The binder covered a broad surface of a toxin-antitoxin system toxin subunit from Jiangella, made up of strands bearing aromatic and acidic side chains, short stretches of helix, and loops rich in glycine and histidine.

Target sequence: MTETLRTEGDRSVLRIERRFGHPRHQVWLAITEPARLSGWFPASVDLELRVGSEVRFDWGDGKGPSADGHVTEVDDGRILAFTWSGELLRFELRDDGDGCLMIFEHTFSDHYGAASFASGWVACLDALEEVADGVAVSHHHPSAEQHDHYVTLFGLDAGVADIDAERWLVRFERQLTRPAEVAWPLIEAAARDDGRRVVESDPPHVLEYASGATTGDGRVRWELREGTGHGARLVLTETGPAIRAGDGDAALTGWRSRLERFAAELRALPQP

Starting minibinder, 74 residues: MAERIARTKYKLGWNAFFTFRFFAKHLIRNYPDLDEDEIREQIRKFLKQFLDEDDEDFEFALEIFLEKYRRLKQ

Computed backbone of the complex, before any changes:
């Protein structure tokens, strides 16, 4: 299985290549027949294989199936694409010996949610294989370890730097695997261990403190926002004066390492 | 309060939040005029798929999802 992430304009495209031990036509039935599709897809789905037809979803909300997408591409036995809540899903099937290669793509705007989406879709595709096998679908749940593997694989642990003659800023955005309420005590402990003057504290969402020991010019800001699931979305920034060449790059490298250790420590905490 | 929030989010698990993301977008796109009581009832029906209605944290979980809905609607 091969997972990649690319950018197209303002949107991100998650690509998953997966081989199934079933002929292409059997996998095609699993993605196009409503009864089979509903066995592995996150919601009950009804569609017709015609470009422009509505894709209808049953949410169990008492309102019955309602349109929330449309078919955008059909090549019978080979390609199905449709929109879902404004995002695009595309399935392409190719023969691969006695089996089938699927190229699945999900197009979305939340770039830093991609590791969560990869974790979720892999679990769905595992369920698809069980549907094709004609066996009971296991209720496999993605692990936090798998999520954080995708963070690294997709380069989502890289920060960005904005450096000019006067100041530098580094910024990281990181989907965590635990809620803000679990992450917050670790952030507070990090601030206490640094011995830094706190400038703003709004638990469990914002902690800002001075970063420079002698001048007090710099700031570190931790923000915990809504994430893709039960985990918080961390936004970390540090600013400082451009006193020496490379200060911003050093901060970028240092924070990348610190945040990945933070994420690992957070992942290892006992579950409630 | 913080411990209850964390416990409740853990009980719901990743699948509930992944699925809810799409459900909330569906409500926003297709039922933009529902009032808050109607939205709350829709989320309650959804939530029953993931948490027992008798669970002591059920109403708290409902508020968590209602807040996520509000943020997505903005």

All structures and effects on binding here are a structure prediction model's presumably reasonable guesses, and none was measured. Each trial was compared with the parent, meaning the best design up to that point.

Trial 1 combined Ala2Arg and Trp14Asn. In the binder's first helix, Ala2 rested against target Glu181, while Trp14 in the second touched target Ser116, Gly120 and Pro142. The pair yielded a binder predicted to be about equivalent to the parent and was not kept. Arg2 added a hydrogen bond to the Glu181 backbone, and Asn14 hydrogen-bonded to target His230. New polar contacts may have offset lost aromatic packing, but the two effects could not be separated.

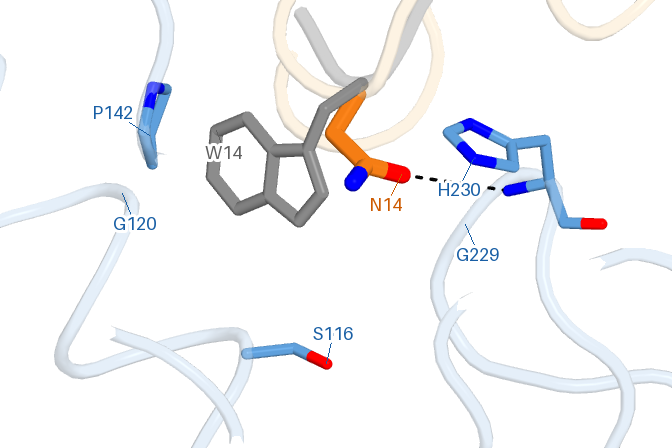
Trp14Asn, with the old side chain in gray, the new one in orange, and target residues including Ser116, Pro142 and His230 in blue. Here and below, any dashes link polar atoms that lie close in one sampled model; the text goes by what most predictions agree on, which may be fewer bonds.

Trial 2 made Arg7Gln in the first helix, where the arginine only grazed target Pro272. The modelled interface was plausibly as stable as before, and the parent stayed. Gln7 settled against Pro272, and binder Tyr10 reached target Arg178, Pro179 and His230, but these additions apparently counted for little.

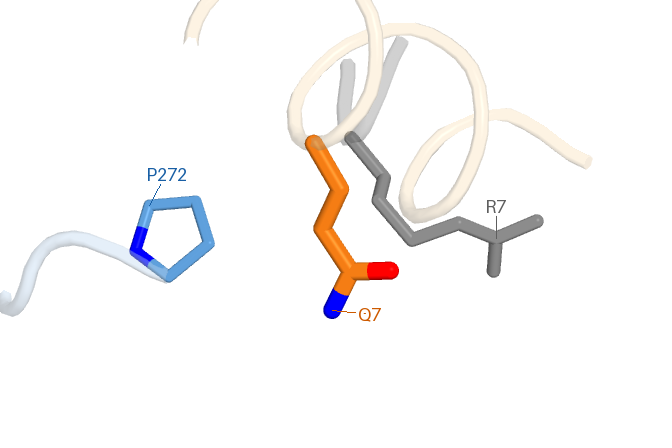
Arg7Gln beside target Pro272.

Trial 3 reversed a charge with Lys68Glu. This fourth-helix lysine formed a salt bridge with target Glu226 and a hydrogen bond to the backbone of target Gly227. Predicted binding stayed about where it was, and the mutation was set aside. Glu68 now sat near the like charge of Glu226. Exposed salt bridges often contribute little net energy, and new contacts elsewhere, including binder Trp14 against target His230, may have compensated.

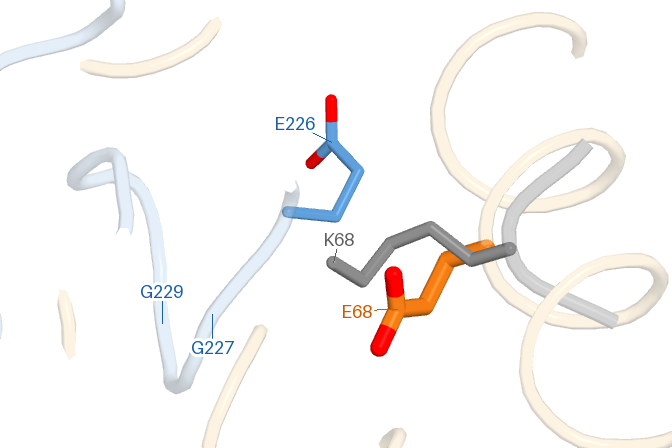
Lys68Glu with target Glu226, Gly227 and Gly229.

Trial 4 paired Phe23Tyr in the second helix with Lys45Ile in the third. Phe23 lay against target Trp59, while Lys45 touched target Asp61 and hydrogen-bonded to its backbone. Computed affinity showed an improvement over the parent, so both mutations were carried forward. Tyr23 kept the Trp59 contact and added a hydrogen bond to Asp61. Ile45 only packed against Asp61, whose backbone now bonded to binder Gln42. Tyrosine plausibly suited a spot where an aromatic ring adjoined a carboxylate, although neither mutation was tested alone.

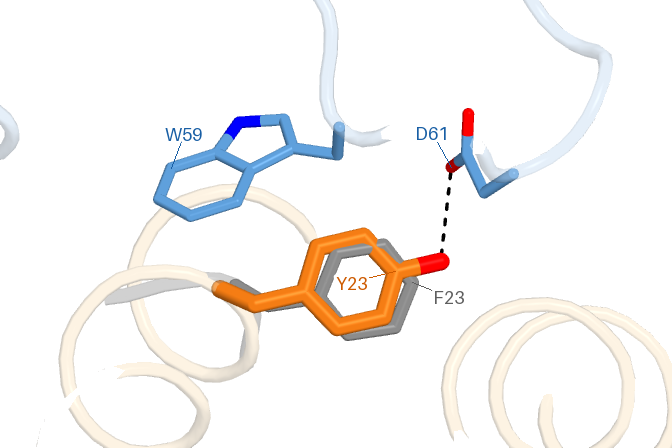
Phe23Tyr with target Trp59 and Asp61.

Trial 5 was Phe17Gly, at a second-helix ring that leaned on target Gly229 and His230. It left the binder's predicted hold far looser than the parent's and was discarded. Gly17 scarcely reached target Thr228 and Gly229, and more distant contacts went too, including the hydrogen bond from binder Gln49 to the target's Trp59 backbone. In this parent, nothing seemed to replace the ring's contact with the His230 loop.

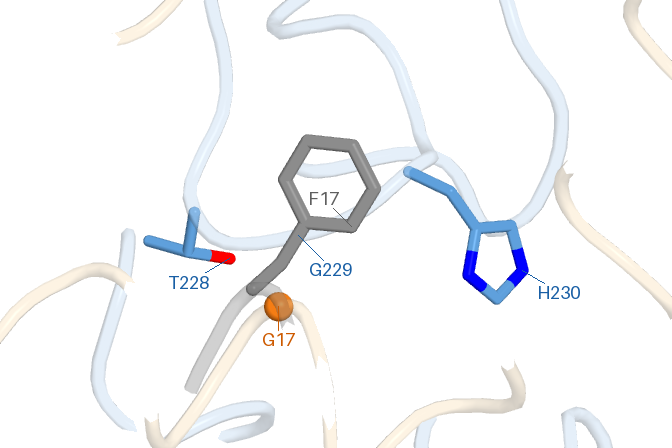
Phe17Gly with target Thr228, Gly229 and His230.

Trial 6 placed Gly13Tyr in the loop between the first two helices, where glycine had no consistent target contact. When it was introduced, modelled binding held steady, and the glycine was retained. Tyr13 touched target His141, Pro142 and His230 and hydrogen-bonded to the target backbone from Pro142 to Ala144, while binder Phe18 lost target Phe117. That loss, or the cost of replacing a flexible loop glycine, may have cancelled the gains.

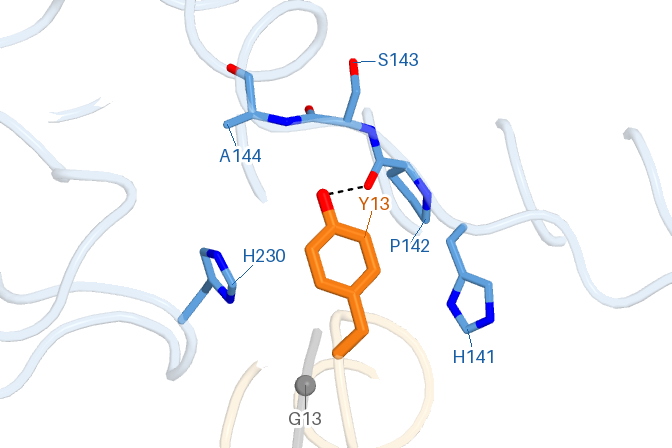
Gly13Tyr with target His141 through Ala144 and His230.

Trial 7 made Gln42Arg in the third helix. The glutamine hydrogen-bonded to both the backbone and side chain of target Asp61 and touched target Lys63. The mutation yielded a binder predicted to be tighter, which became the parent. Arg42 formed a salt bridge with Asp61, and binder His26 gained a hydrogen bond to target Asp68. Together these probably outweighed the arginine's closeness to the positive Lys63.

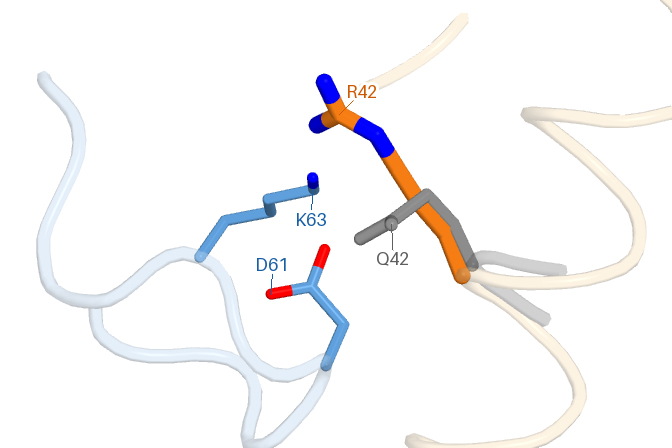
Gln42Arg with target Asp61 and Lys63.

Trial 8 tested Phe60Ile at a fourth-helix position with no lasting contact with the target. The computed interface was plausibly as stable as before, so the parent remained. Ile60 did not engage the target either, which probably explained the indifference, although binder Lys9 exchanged its contact with target His230 for a salt bridge to target Glu181.

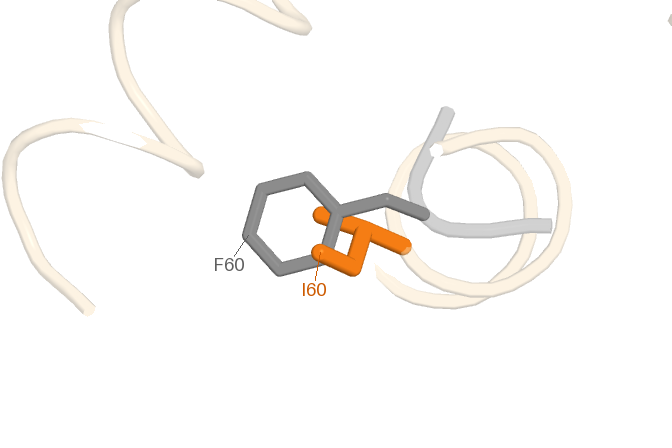
Phe60Ile, with no target residue near enough to be drawn.

Trial 9 made Ile45Asn, where the isoleucine sat against target Asp61. Here predicted binding got better, and the mutation was kept. Asn45 preserved the packing and hydrogen-bonded to the Asp61 backbone, as the original lysine had. Binder Arg42 also no longer sat close to target Lys63. A small, neutral hydrogen-bond donor likely suited this loop backbone better than a hydrocarbon side chain did.

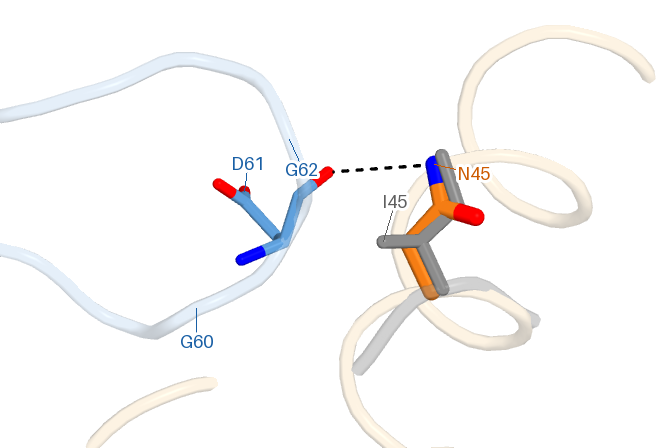
Ile45Asn with target Gly60, Asp61 and Gly62.

Trial 10 tried Phe17Leu, replacing the ring that still lay against target Gly229 and His230. The mutation left the expected hold on the target looser and was dropped. Leu17 touched the same residues, while binder Phe22 lost contact with target Ser85. Leucine may have fitted the loop less well than a flat ring, but the contacts did not clearly explain the decline.

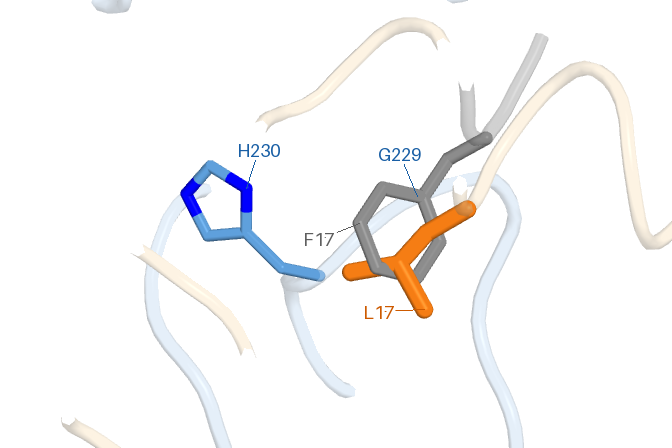
Phe17Leu with target Gly229 and His230.

Trial 11 was Trp14Thr. In this parent the tryptophan touched target Ser116, Pro142, His147 and His230. With threonine introduced, predicted binding held steady, and the tryptophan stayed. Thr14 merely brushed target His141, Pro142 and His230. As in trial 1, the large ring seemed dispensable, at least with a neutral replacement and with binder Phe17 present.

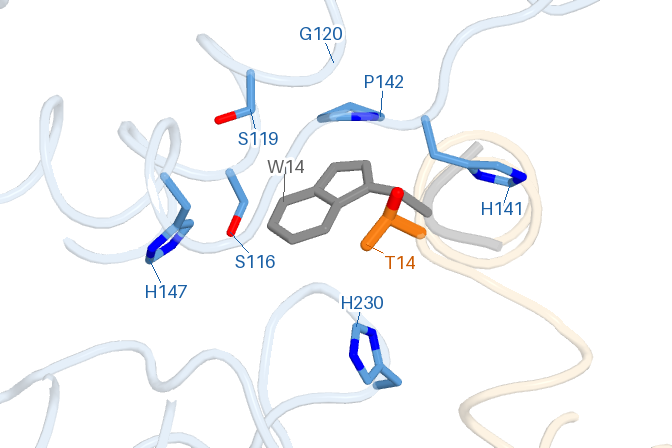
Trp14Thr among target residues including Ser116, Pro142, His147 and His230.

Trial 12 made Glu38Tyr in the third helix, where the glutamate formed a salt bridge with target Lys63. Computed affinity declined from the parent's, and the mutation was rejected. Tyr38 made only glancing contact with Lys63, and binder Trp14 and Asn15 lost their respective contacts with target His230 and His141. The negative charge was probably useful for balancing Lys63, particularly with binder Arg42 one helical turn away.

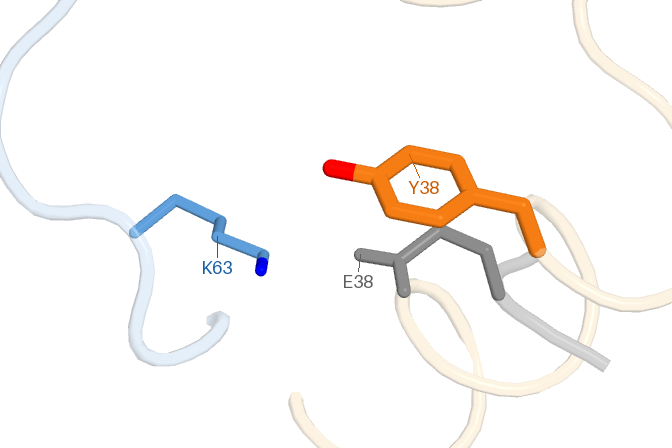
Glu38Tyr beside target Lys63.

Trial 13 applied Phe17Gly to the current parent, in which Phe17 again rested on target Gly229 and His230. It left the predicted hold tighter and was carried forward. Gly17 itself hardly met the target, but binder Lys9 and Gly13 gained backbone hydrogen bonds with His230, and binder Leu12 packed against it. Removing the ring apparently let the end of the first helix and the following loop close around that histidine. Those contacts had not appeared in trial 5, whose parent differed only in lacking Arg42 and Asn45. Firmer anchoring at target Asp61 may have permitted the rearrangement, though the contacts did not show how.

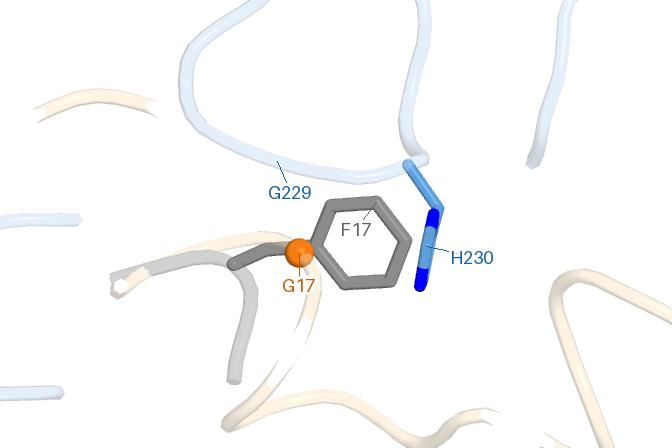
Phe17Gly with target Gly229 and His230.

Trial 14 made Phe65Ile in the fourth helix, whose ring also touched target His230. The modelled interface was plausibly less stable, so Phe65 stayed. Ile65 had no persistent target contact, and the binder sat differently on the target. The shorter, branched side chain probably could not reach His230, removing a support that helped orient the binder.

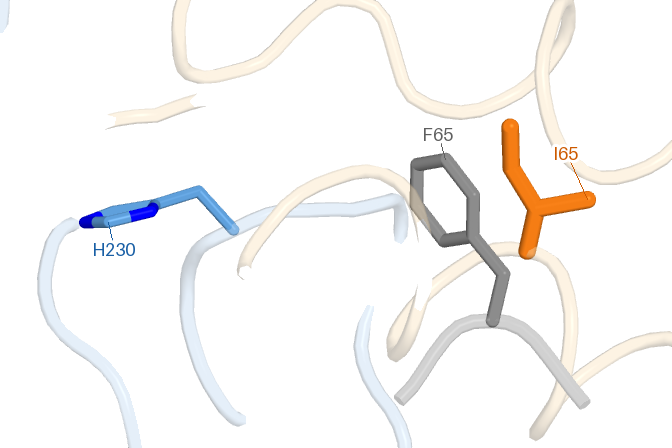
Phe65Ile beside target His230.

Trial 15 tested Trp14Lys, with the tryptophan now against target Gly120, His141 and Pro142. When lysine was introduced, predicted binding declined sharply, and the parent was retained. Lys14 hydrogen-bonded to the Pro142 backbone, but the ring's packing was gone. Binder Lys9 lost its backbone bond with target His230, and binder Phe18 and Phe22 lost target Ser116 and Phe117, respectively. Since asparagine and threonine had been tolerated, either the positive charge was unwelcome or the tryptophan mattered more once Phe17 was gone.

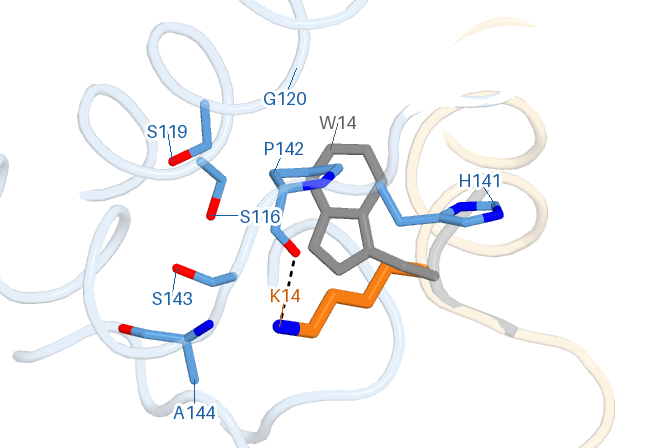
Trp14Lys among target residues including Gly120, His141 and Pro142.

The best design was the one from trial 13, which differed from the start by Phe17Gly, Phe23Tyr, Gln42Arg and Lys45Asn. It was predicted to bind far better than the starting design, with a confidently modelled interface.

Final sequence: MAERIARTKYKLGWNAGFTFRFYAKHLIRNYPDLDEDEIRERIRNFLKQFLDEDDEDFEFALEIFLEKYRRLKQ

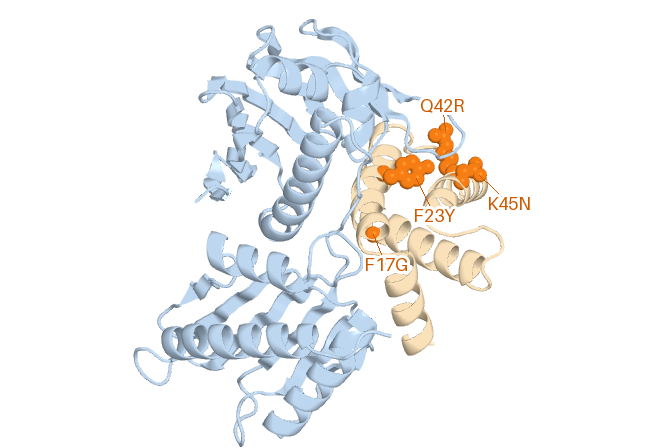
The whole final complex, with the target in pale blue, the binder in pale orange, and side chains that differ from the start as orange spheres.

Overall, the predictions favored an aromatic face on the binder's second helix, with Phe18, Phe22 and Tyr23 covering target Phe117, Trp84 and Trp59. Beside it, binder Arg21 and Lys25 paired with target Glu87, and binder His26 bonded to target Asp68. Of these binder positions only 23 was varied, so the others' roles were inferred from contacts. At the target's Asp61 and Lys63 loop, the favored binder residues were complementary and polar: a positive charge at 42, a hydrogen-bond donor at 45, a negative charge at 38 and probably the hydroxyl at 23.

Around target His230, the predictions favored a close approach of the binder backbone, supported by Leu12 and an aromatic ring at 65. Glycine at 17 helped only once Arg42 and Asn45 were present, so it should not be transferred on its own. They disfavored leucine at 17, tyrosine at 38, isoleucine at 65 and especially lysine in place of Trp14, while the mutations tried at binder positions 2, 7, 13, 60 and 68 made little predicted difference, even where they added contacts.